The starting design is an antibody Fv that sits against several helices and neighbouring loops of a DUF1801 domain-containing protein from Persicobacter. All structures and binding effects described here come from computational prediction, not laboratory experiments.

Target: MGSVHVDHWIAQRPAPQRQMFEELRYLIKSQSSDISEKISWSIPFFYFNGPLCYLKPDAEGGIAVSFMKGYLMDQTEFPLLEQQGRKQVRSILLQSVEEIASSNLEIYLQVAMSINAEK

Starting design: VH: EVQLVESGGGLVQPGGSLRLSCAASGYTSKYDTINWVRQAPGKGLEWVGWIMPFSGKATYAADFKRRFTFSLDTSKSTAYLQMNSLRAEDTAVYYCAKTDYPPRRGENPFAVWGQGTLVTVSS VL: DIQLTQSPSSLSASVGDRVTITCSASQDIYNVLNWYQQKPGKAPKVLIYFADRLQSGVPSRFSGSGSGTDFTLTISSLQPEDFATYYCQQSSRKPYTFGQGTKVEIK

Predicted structure:
């Protein structure tokens, strides 16, 4: 049910961003069959033992991959994370599909999933 | 200096099993990945899959998914490749190779390779 | 799966020659392409990563170029130690794949 809503939401994105959302969704879901997705607050959210991350478009055509417990990820080890004035959420800002392919995002996702699993 | 050493290769009959080891020495990051790559005699390189030591997450190329299993012994800094239901087509030199995790953007090549271990599947 | 096709499959060259090897991808891999050198009986060794970045310790006569689907490895002045087989490899999508190889032989 949530996946149908995410499909629909992505299909409504402007063409340049649509490919980026499709690539990010694929990469996130490929980390585990236990990851679920839904639209919340008008954007895609992903869950693994609780809230994991969400995808937020920015005004310049890029996408932020925002980790709900990003504050637990040490910035010296995870230098792509940006705080942007938030206490807990940390985001990776991506401007193209090329940046997604070169970001080591799988490592960030696996660490975030490990943090959620430690409960 | 980082080194990888494979072991456990040998002669095995079709349908048999074999476990390869990849022992790491020197400094490694827990976010580095260990890749398995094979090369049949006189042929090119083929990616078998990888394992992320931090999480234990493994990904396999489709042809190996049901017969090969990666595992780790972190106390020995060693990765394993369990191969089951071996076929003649699995005859190859098997390499382990490490991808460094940089804290910055960029793709990491297979920067460190072991010497390889030969697996021969023959009746 | 992404297929990588190298050209030529083999070539003969003399010391001092400029050597060019190409790699074509079956779909867009952006710049996520590496080049490796392999000598007989040895493991591969990385030369170029990210299409055009030289690995530490690799001589500057090696260079890479290209993006998207078409990539080139160039050896500006071939040396005796450069006779080997060269492979391209993509890390844009799993499964990671290699080209079939290009053997560079002494003329």
């Amino acid at each position: 049910m949530g996946s149908v809503h995410v499909d629909h939401w992505i299909a409504q994105r402007p063409a340049p961003q649509r490919q980026m959302f499709e690539e990010l969704r694929y990469l996130i879901k490929s980390q585990s069959s236990d990851i679920s997705e839904k639209i919340s607050w008008s954007i895609p959210f992903f869950y693994f033992n609780g809230p994991l991350c969400y995808l937020k478009p920015d005004a310049e055509g890029g996408i932020a991959v925002s980790f709900m417990k990003g504050y637990l990820m040490d910035q010296t080890e995870f230098p792509l994370l940006e705080q942007q004035g938030r206490k807990q959420v940390r985001s990776i800002l991506l401007q193209s599909v090329e940046e997604i392919a070169s970001s080591n995002l799988e490592i960030y996702l696996q660490v975030a999933m490990s943090i959620n699993a430690e409960k | 200096e980082v080194q990888l050493v494979e072991s456990g290769g040998g002669l095995v009959q079709p349908g048999g099993s074999l476990r390869l080891s990849c022992a790491a020495s020197g400094y490694t990051s827990k976010y580095d990945t260990i890749n398995w790559v094979r090369q049949a005699p006189g042929k090119g390189l083929e990616w078998v899959g990888w394992i992320m030591p931090f999480s234990g997450k493994a990904t396999y190329a489709a042809d190996f998914k049901r017969r090969f299993t990666f595992s780790l012994d972190t106390s020995k800094s060693t990765a394993y490749l369990q191969m089951n239901s071996l076929r003649a087509e699995d005859t190859a030199v098997y390499y382990c190779a490490k991808t460094d995790y940089p804290p910055r953007r960029g793709e990491n090549p297979f920067a460190v390779w072991g010497q390889g271990t030969l697996v021969t599947v023959s009746s | 799966d992404i297929q990588l096709t190298q050209s030529p499959s083999s070539l003969s060259a003399s010391v001092g020659d400029r050597v060019t090897i190409t790699c074509s991808a079956s779909q867009d891999i952006y710049n996520v392409l590496n080049w490796y050198q392999q000598k007989p009986g040895k493991a591969p060794k990385v030369l170029i990563y990210f299409a055009d970045r030289l690995q530490s310790g690799v001589p500057s006569r090696f260079s890479g170029s290209g993006s998207g689907t078409d990539f080139t490895l160039t050896i500006s002045s071939l040396q005796p130690e450069d006779f080997a087989t060269y492979y391209c490899q993509q890390s844009s999508r799993k499964p990671y794949t290699f080209g079939q190889g290009t053997k560079v032989e002494i003329k």

H: and L: mark the binder's heavy and light chains, and residues without a prefix are the target's. Numbering is sequential along each chain.

H:Tyr31, H:Met52, H:Phe54 and H:Tyr101 cover a hydrophobic patch formed by Phe78, Ile107 and Val111. The light chain supplies salt bridges from L:Arg93 to Glu23 and from L:Lys94 to Glu106.

## Two tyrosines and an arginine

Do H:Y31F, H:R105K and L:Y30T make the association less stable? Yes, it is predicted to be far less stable.

Originally, H:Tyr31 lies on the hydrophobic patch, H:Arg105 pairs with Glu99, and L:Tyr30 rests against Val97 and Glu98. The variant cannot be placed reliably on the target, so its contacts offer no explanation. The starting design remains the running best.

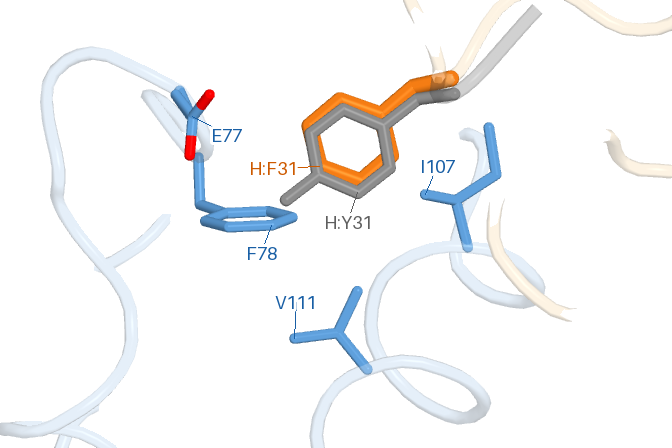
H:Y31F beside Glu77, Phe78, Ile107 and Val111, with the old side chain gray, the new one orange and target residues blue. Dashes in these pictures mark polar contacts in a single prediction; the discussion ignores those that don't recur across predictions.

## Leucine in CDR-H3

What verdict describes the predicted effect of H:P103L on binding? Improvement.

Proline touches Pro79, whereas leucine reaches Phe78, Ile107 and Tyr108 and hydrogen-bonds through its backbone to Tyr108. H:Tyr101 gives up some packing, but the larger nonpolar side chain plausibly compensates. The substitution is carried forward.

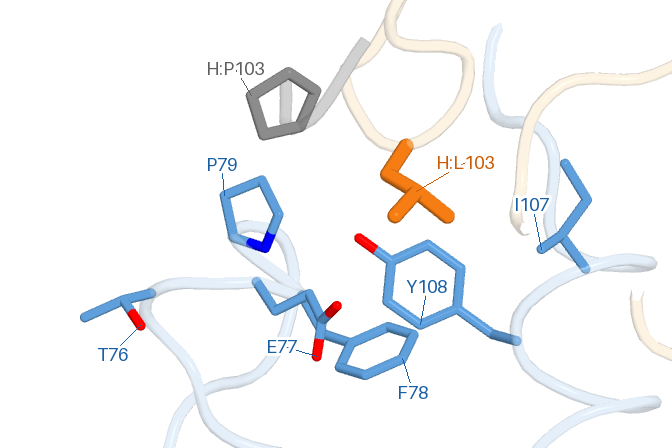
H:P103L with Phe78, Pro79, Ile107 and Tyr108.

## Leucines in two loops

Is it true that the variant with H:M52L and H:P109L binds more poorly than the running best? No, it is predicted to bind more strongly.

H:Met52 meets Glu106, Ile107 and Gln110, while leucine keeps only Gln110. Neither residue at H:109 holds a steady target contact, so the contacts leave the gain unexplained. Both substitutions are kept.

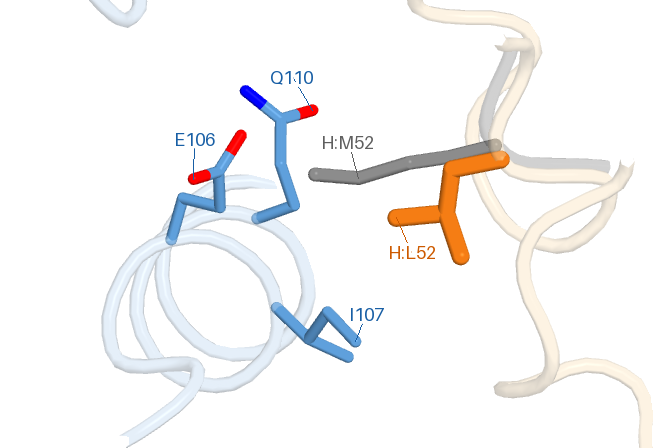
H:M52L with Glu106, Ile107 and Gln110.

## Histidine and isoleucine

Do H:K57H and H:A111I disrupt the association? Yes, the modelled association weakens.

Histidine keeps lysine's packing against Gln110 and adds a hydrogen bond, but H:Ser55 stops packing there. H:111 has no lasting target contact in either form. No clear cause emerges, and both substitutions are dropped.

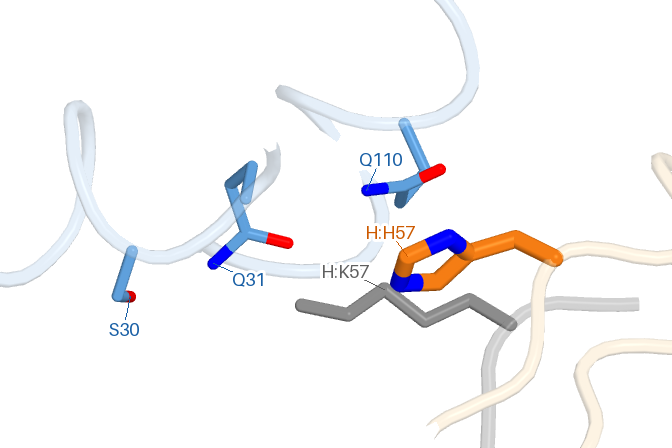
H:K57H with Ser30, Gln31 and Gln110.

## An acid in CDR-L3

Does L:S91D leave binding unchanged? No, predicted binding falls sharply.

Serine only grazes Ala101, and aspartate finds no steady partner. Hydrogen bonds from H:Tyr101 to the Glu77 backbone and from H:Arg105 to Ser103 also disappear. An unpaired negative charge may be costly near this acidic target surface. Serine stays.

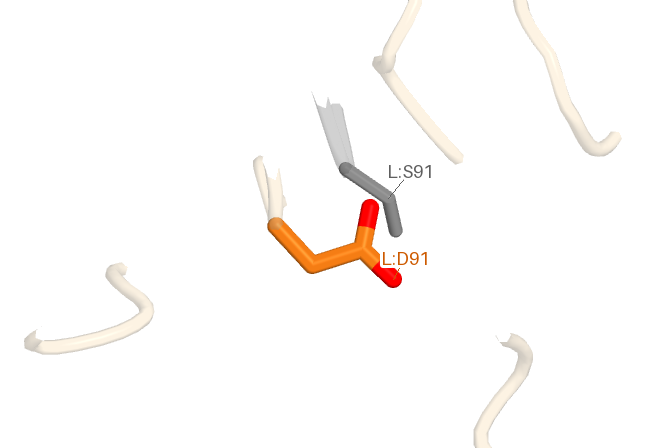
L:S91D, with no target residue close enough to be drawn.

## Changes in both CDR3 loops

Do H:L103I, H:R104P and L:K94H destabilize the complex? Yes, its predicted stability drops greatly.

H:Ile103 contacts Asn104 instead of the hydrophobic patch, and H:Pro104 meets Leu80 where arginine brushed Pro79 and Ser102. Histidine, shorter than lysine and mostly neutral, loses the Glu106 salt bridge. Either the altered loop contacts or the missing charge could be responsible, and nothing is kept.

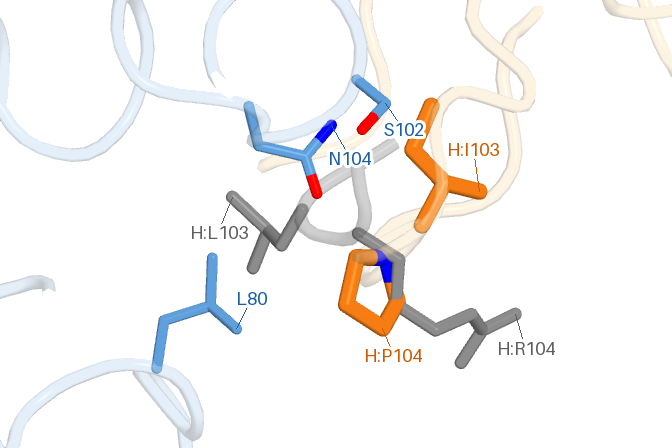
H:L103I and H:R104P with Leu80, Ser102 and Asn104, the old binder laid onto the new pose.

## Histidine on its own

What is H:K57H alone expected to bring for binding? Decline.

Histidine touches Gln31 as well as Gln110, but H:Leu103 loses Phe78 and Ile107, which H:Tyr101 picks up. The cost may therefore arise elsewhere in the interface, and it appears even without H:A111I. Lysine stays.

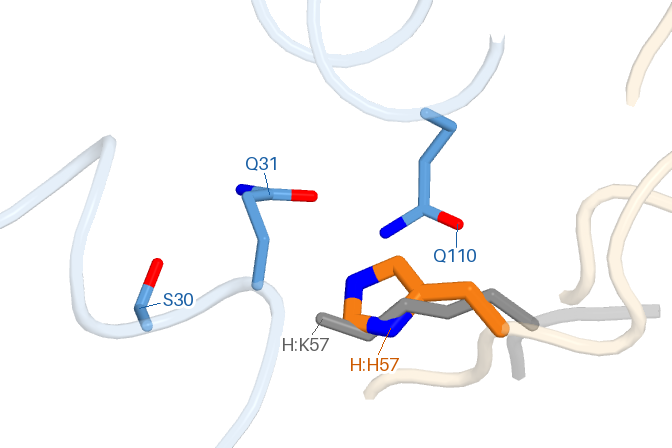
H:K57H beside Ser30, Gln31 and Gln110.

## Around Ile107

Would a colleague be justified in expecting poorer binding from H:T33L with H:L52M? Yes, the prediction agrees.

H:Leu33 packs against Ile107, which threonine only skimmed, and H:Met52 adds Ile107 to the Gln110 contact. These gains do not explain the decline, a reminder that more contact need not mean a better fit. The running best stands.

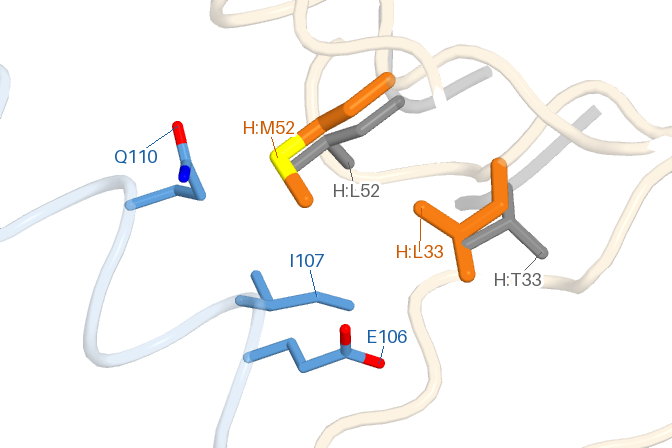
H:L52M and H:T33L with Glu106, Ile107 and Gln110.

## Isoleucine and serine

Do H:L103I and L:K94S disrupt the association? Yes, severely, according to the prediction.

Here isoleucine retains leucine's contacts and adds Pro79. Serine, however, cannot form lysine's salt bridge to Glu106, and hydrogen bonds to Gln110 and Asn104 vanish elsewhere. The lost charge pair is a plausible cause, though isoleucine could contribute. Neither is kept.

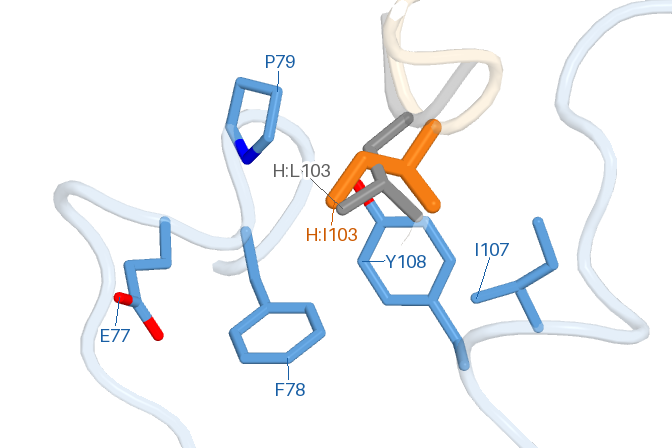
H:L103I with Phe78, Pro79, Ile107 and Tyr108.

## Moving a proline

Do H:P102N, H:L103P and L:S92K leave binding unchanged? No, computed binding goes up.

H:Asn102 keeps the backbone bond to Asn104 but releases Ile107, and H:Pro103 trades leucine's contacts for Pro79. Meanwhile H:Tyr101 regains Asn104 and Ile107, and H:Tyr31 hydrogen-bonds to Glu77. L:Lys92 brushes Glu23 where serine brushed Ala101, perhaps adding favorable charge. The value of H:Leu103 seems to depend on its surroundings. All three substitutions are carried forward.

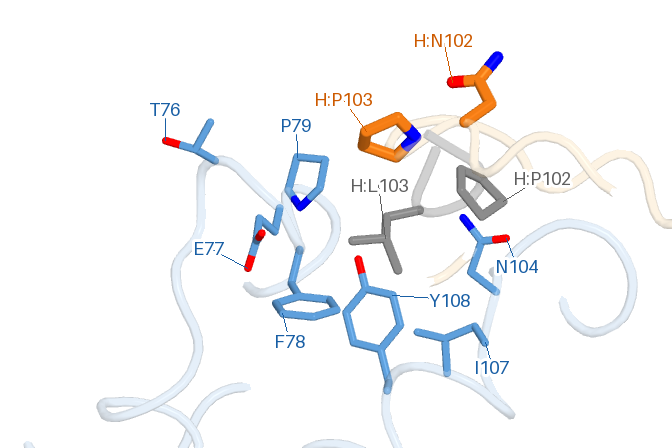
H:L103P and H:P102N with Phe78, Pro79, Asn104, Ile107 and Tyr108.

## Larger light-chain residues

Do L:N31Y, L:V32I and L:F50W make the association less stable? Yes, modelled stability decreases.

L:Tyr31 keeps Glu98 and adds a hydrogen bond to Ser102, while L:Ile32 presses on Ala101 and Ser102 where valine hardly reached. Tryptophan loses phenylalanine's Ala101 contact, and H:Asn108 loses its bond to the Ala101 backbone. The combined bulk may crowd this helix, and the variant is set aside.

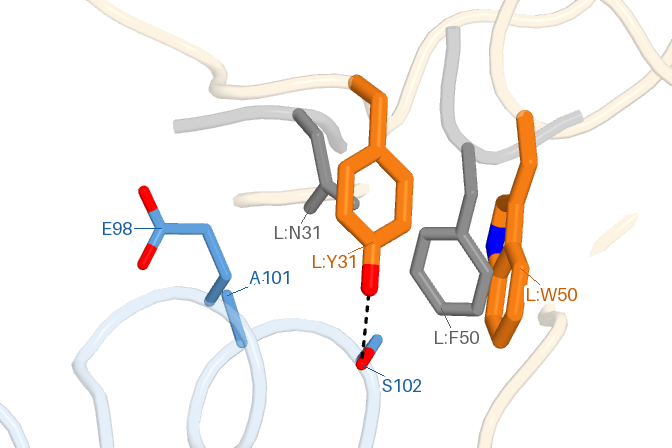
L:N31Y and L:F50W with Glu98, Ala101 and Ser102.

## Two conservative substitutions

Which word sums up predicted binding after L:F50Y and L:K94R? Decline.

Arginine preserves the Glu106 salt bridge. Tyrosine, like tryptophan, keeps Ser102 but loses Ala101, and the H:Asn108 bond disappears again. This suggests that phenylalanine fits here better, although neither substitution is tested alone. Both are dropped.

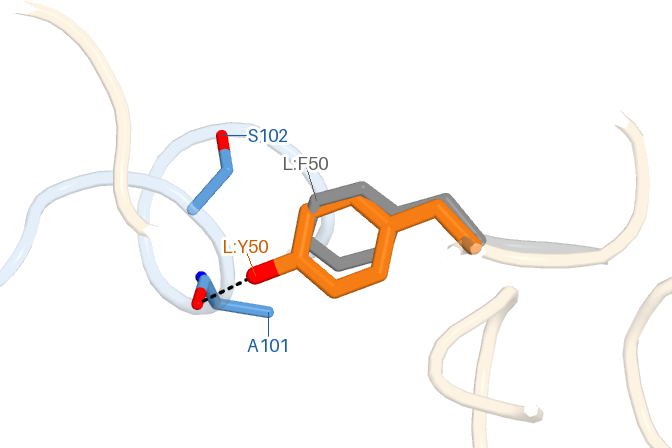
L:F50Y with Ala101 and Ser102.

## Three heavy-chain positions

Is it true that H:T33L, H:P103S and H:G106D give a poorer binder? Yes, predicted binding is much weaker.

Leucine gains Ile107, and serine retains proline's contact with Pro79. Aspartate loses glycine's backbone-to-backbone hydrogen bond with Ser102, perhaps because that bond requires a loop shape that glycine adopts more easily. The H:Tyr31 bond to Glu77 also goes. Nothing is carried forward.

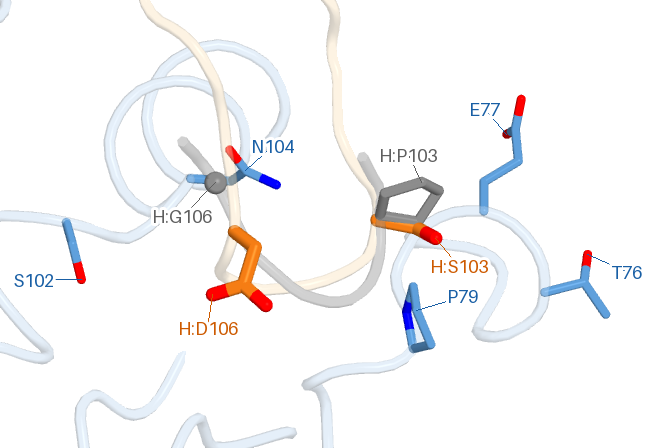
H:P103S and H:G106D with Pro79, Ser102 and Asn104.

## Around Glu23

Do L:Y30T and L:R93V disrupt the association? Yes, the computed loss is large.

Tyrosine hydrogen-bonds to Glu23, and arginine forms a salt bridge with it. Their shorter replacements do neither: threonine retains only Val97, and valine scarcely reaches Tyr26. L:Lys92 takes over the salt bridge, apparently without making up the difference. The running best is retained.

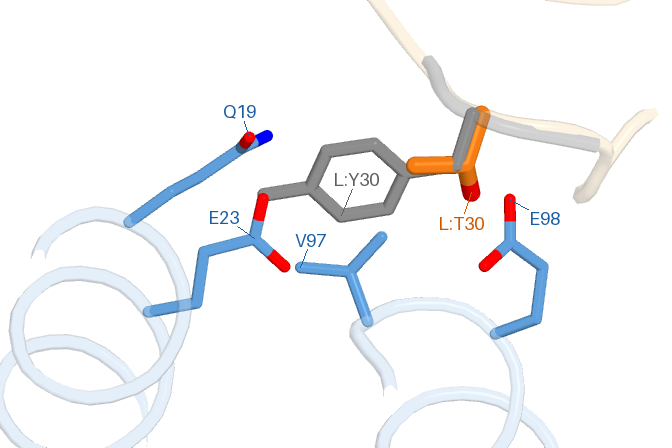
L:Y30T with Gln19, Glu23, Val97 and Glu98.

## Nonpolar bulk in CDR-H3

Do H:N102I and H:G106W leave binding unchanged? No, it is predicted to go down.

Isoleucine preserves the backbone bond to Asn104. Tryptophan spreads across Leu80, Glu99, Ser102 and Asn104 but, like aspartate, loses glycine's backbone bond to Ser102. The added packing may not repay that loss, and neither substitution is kept.

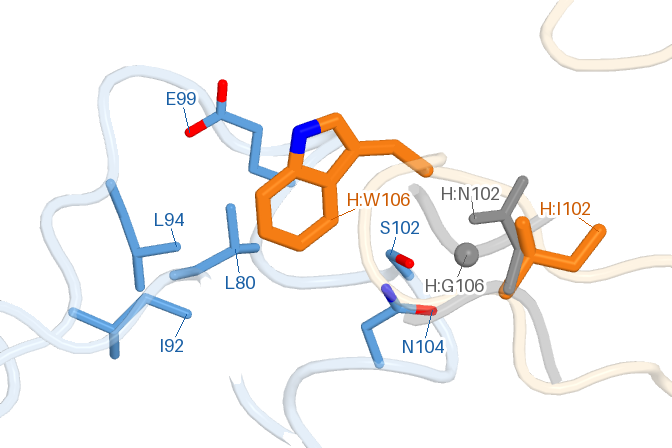
H:G106W and H:N102I with Leu80, Glu99, Ser102 and Asn104.

## What this target wants

The best design overall carries H:M52L, H:P102N, H:P109L and L:S92K, with H:103 back at proline. It is predicted to bind far better than the start, and its interface is modelled with confidence.

Final design: VH: EVQLVESGGGLVQPGGSLRLSCAASGYTSKYDTINWVRQAPGKGLEWVGWILPFSGKATYAADFKRRFTFSLDTSKSTAYLQMNSLRAEDTAVYYCAKTDYNPRRGENLFAVWGQGTLVTVSS VL: DIQLTQSPSSLSASVGDRVTITCSASQDIYNVLNWYQQKPGKAPKVLIYFADRLQSGVPSRFSGSGSGTDFTLTISSLQPEDFATYYCQQSKRKPYTFGQGTKVEIK

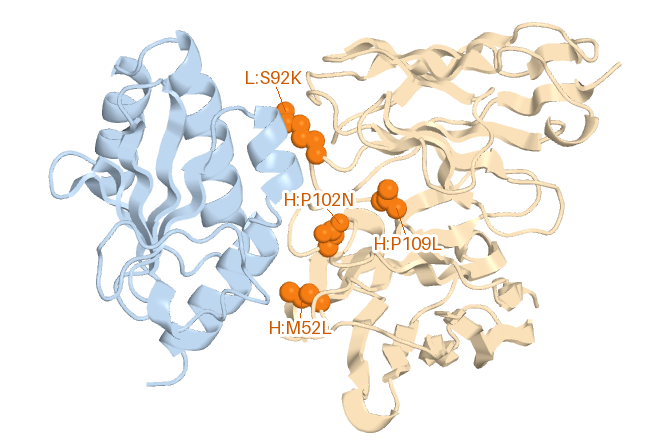
The final complex, with the target pale blue, the binder pale orange and side chains that differ from the start as orange spheres.

The predictions favor aromatic and aliphatic cover over Phe78, Ile107 and Val111, supplied by H:Tyr31, H:Leu52, H:Phe54 and H:Tyr101. They also favor positive charges and hydrogen-bond donors facing the target's acids: L:Arg93 and L:Tyr30 at Glu23, and L:Lys94 at Glu106. Around Ala101 and Ser102, the preferred arrangement has phenylalanine at L:50 and backbone-bonding glycine at H:106. Either leucine or proline can serve at H:103, depending on the accompanying residues.

The clearest things to avoid, each tested alone, are aspartate at L:91 and histidine at H:57. The combined variants also argue, less directly, against removing the light-chain salt bridges or adding bulk near Ala101 and Ser102 at the expense of hydrogen bonds to the target's backbone.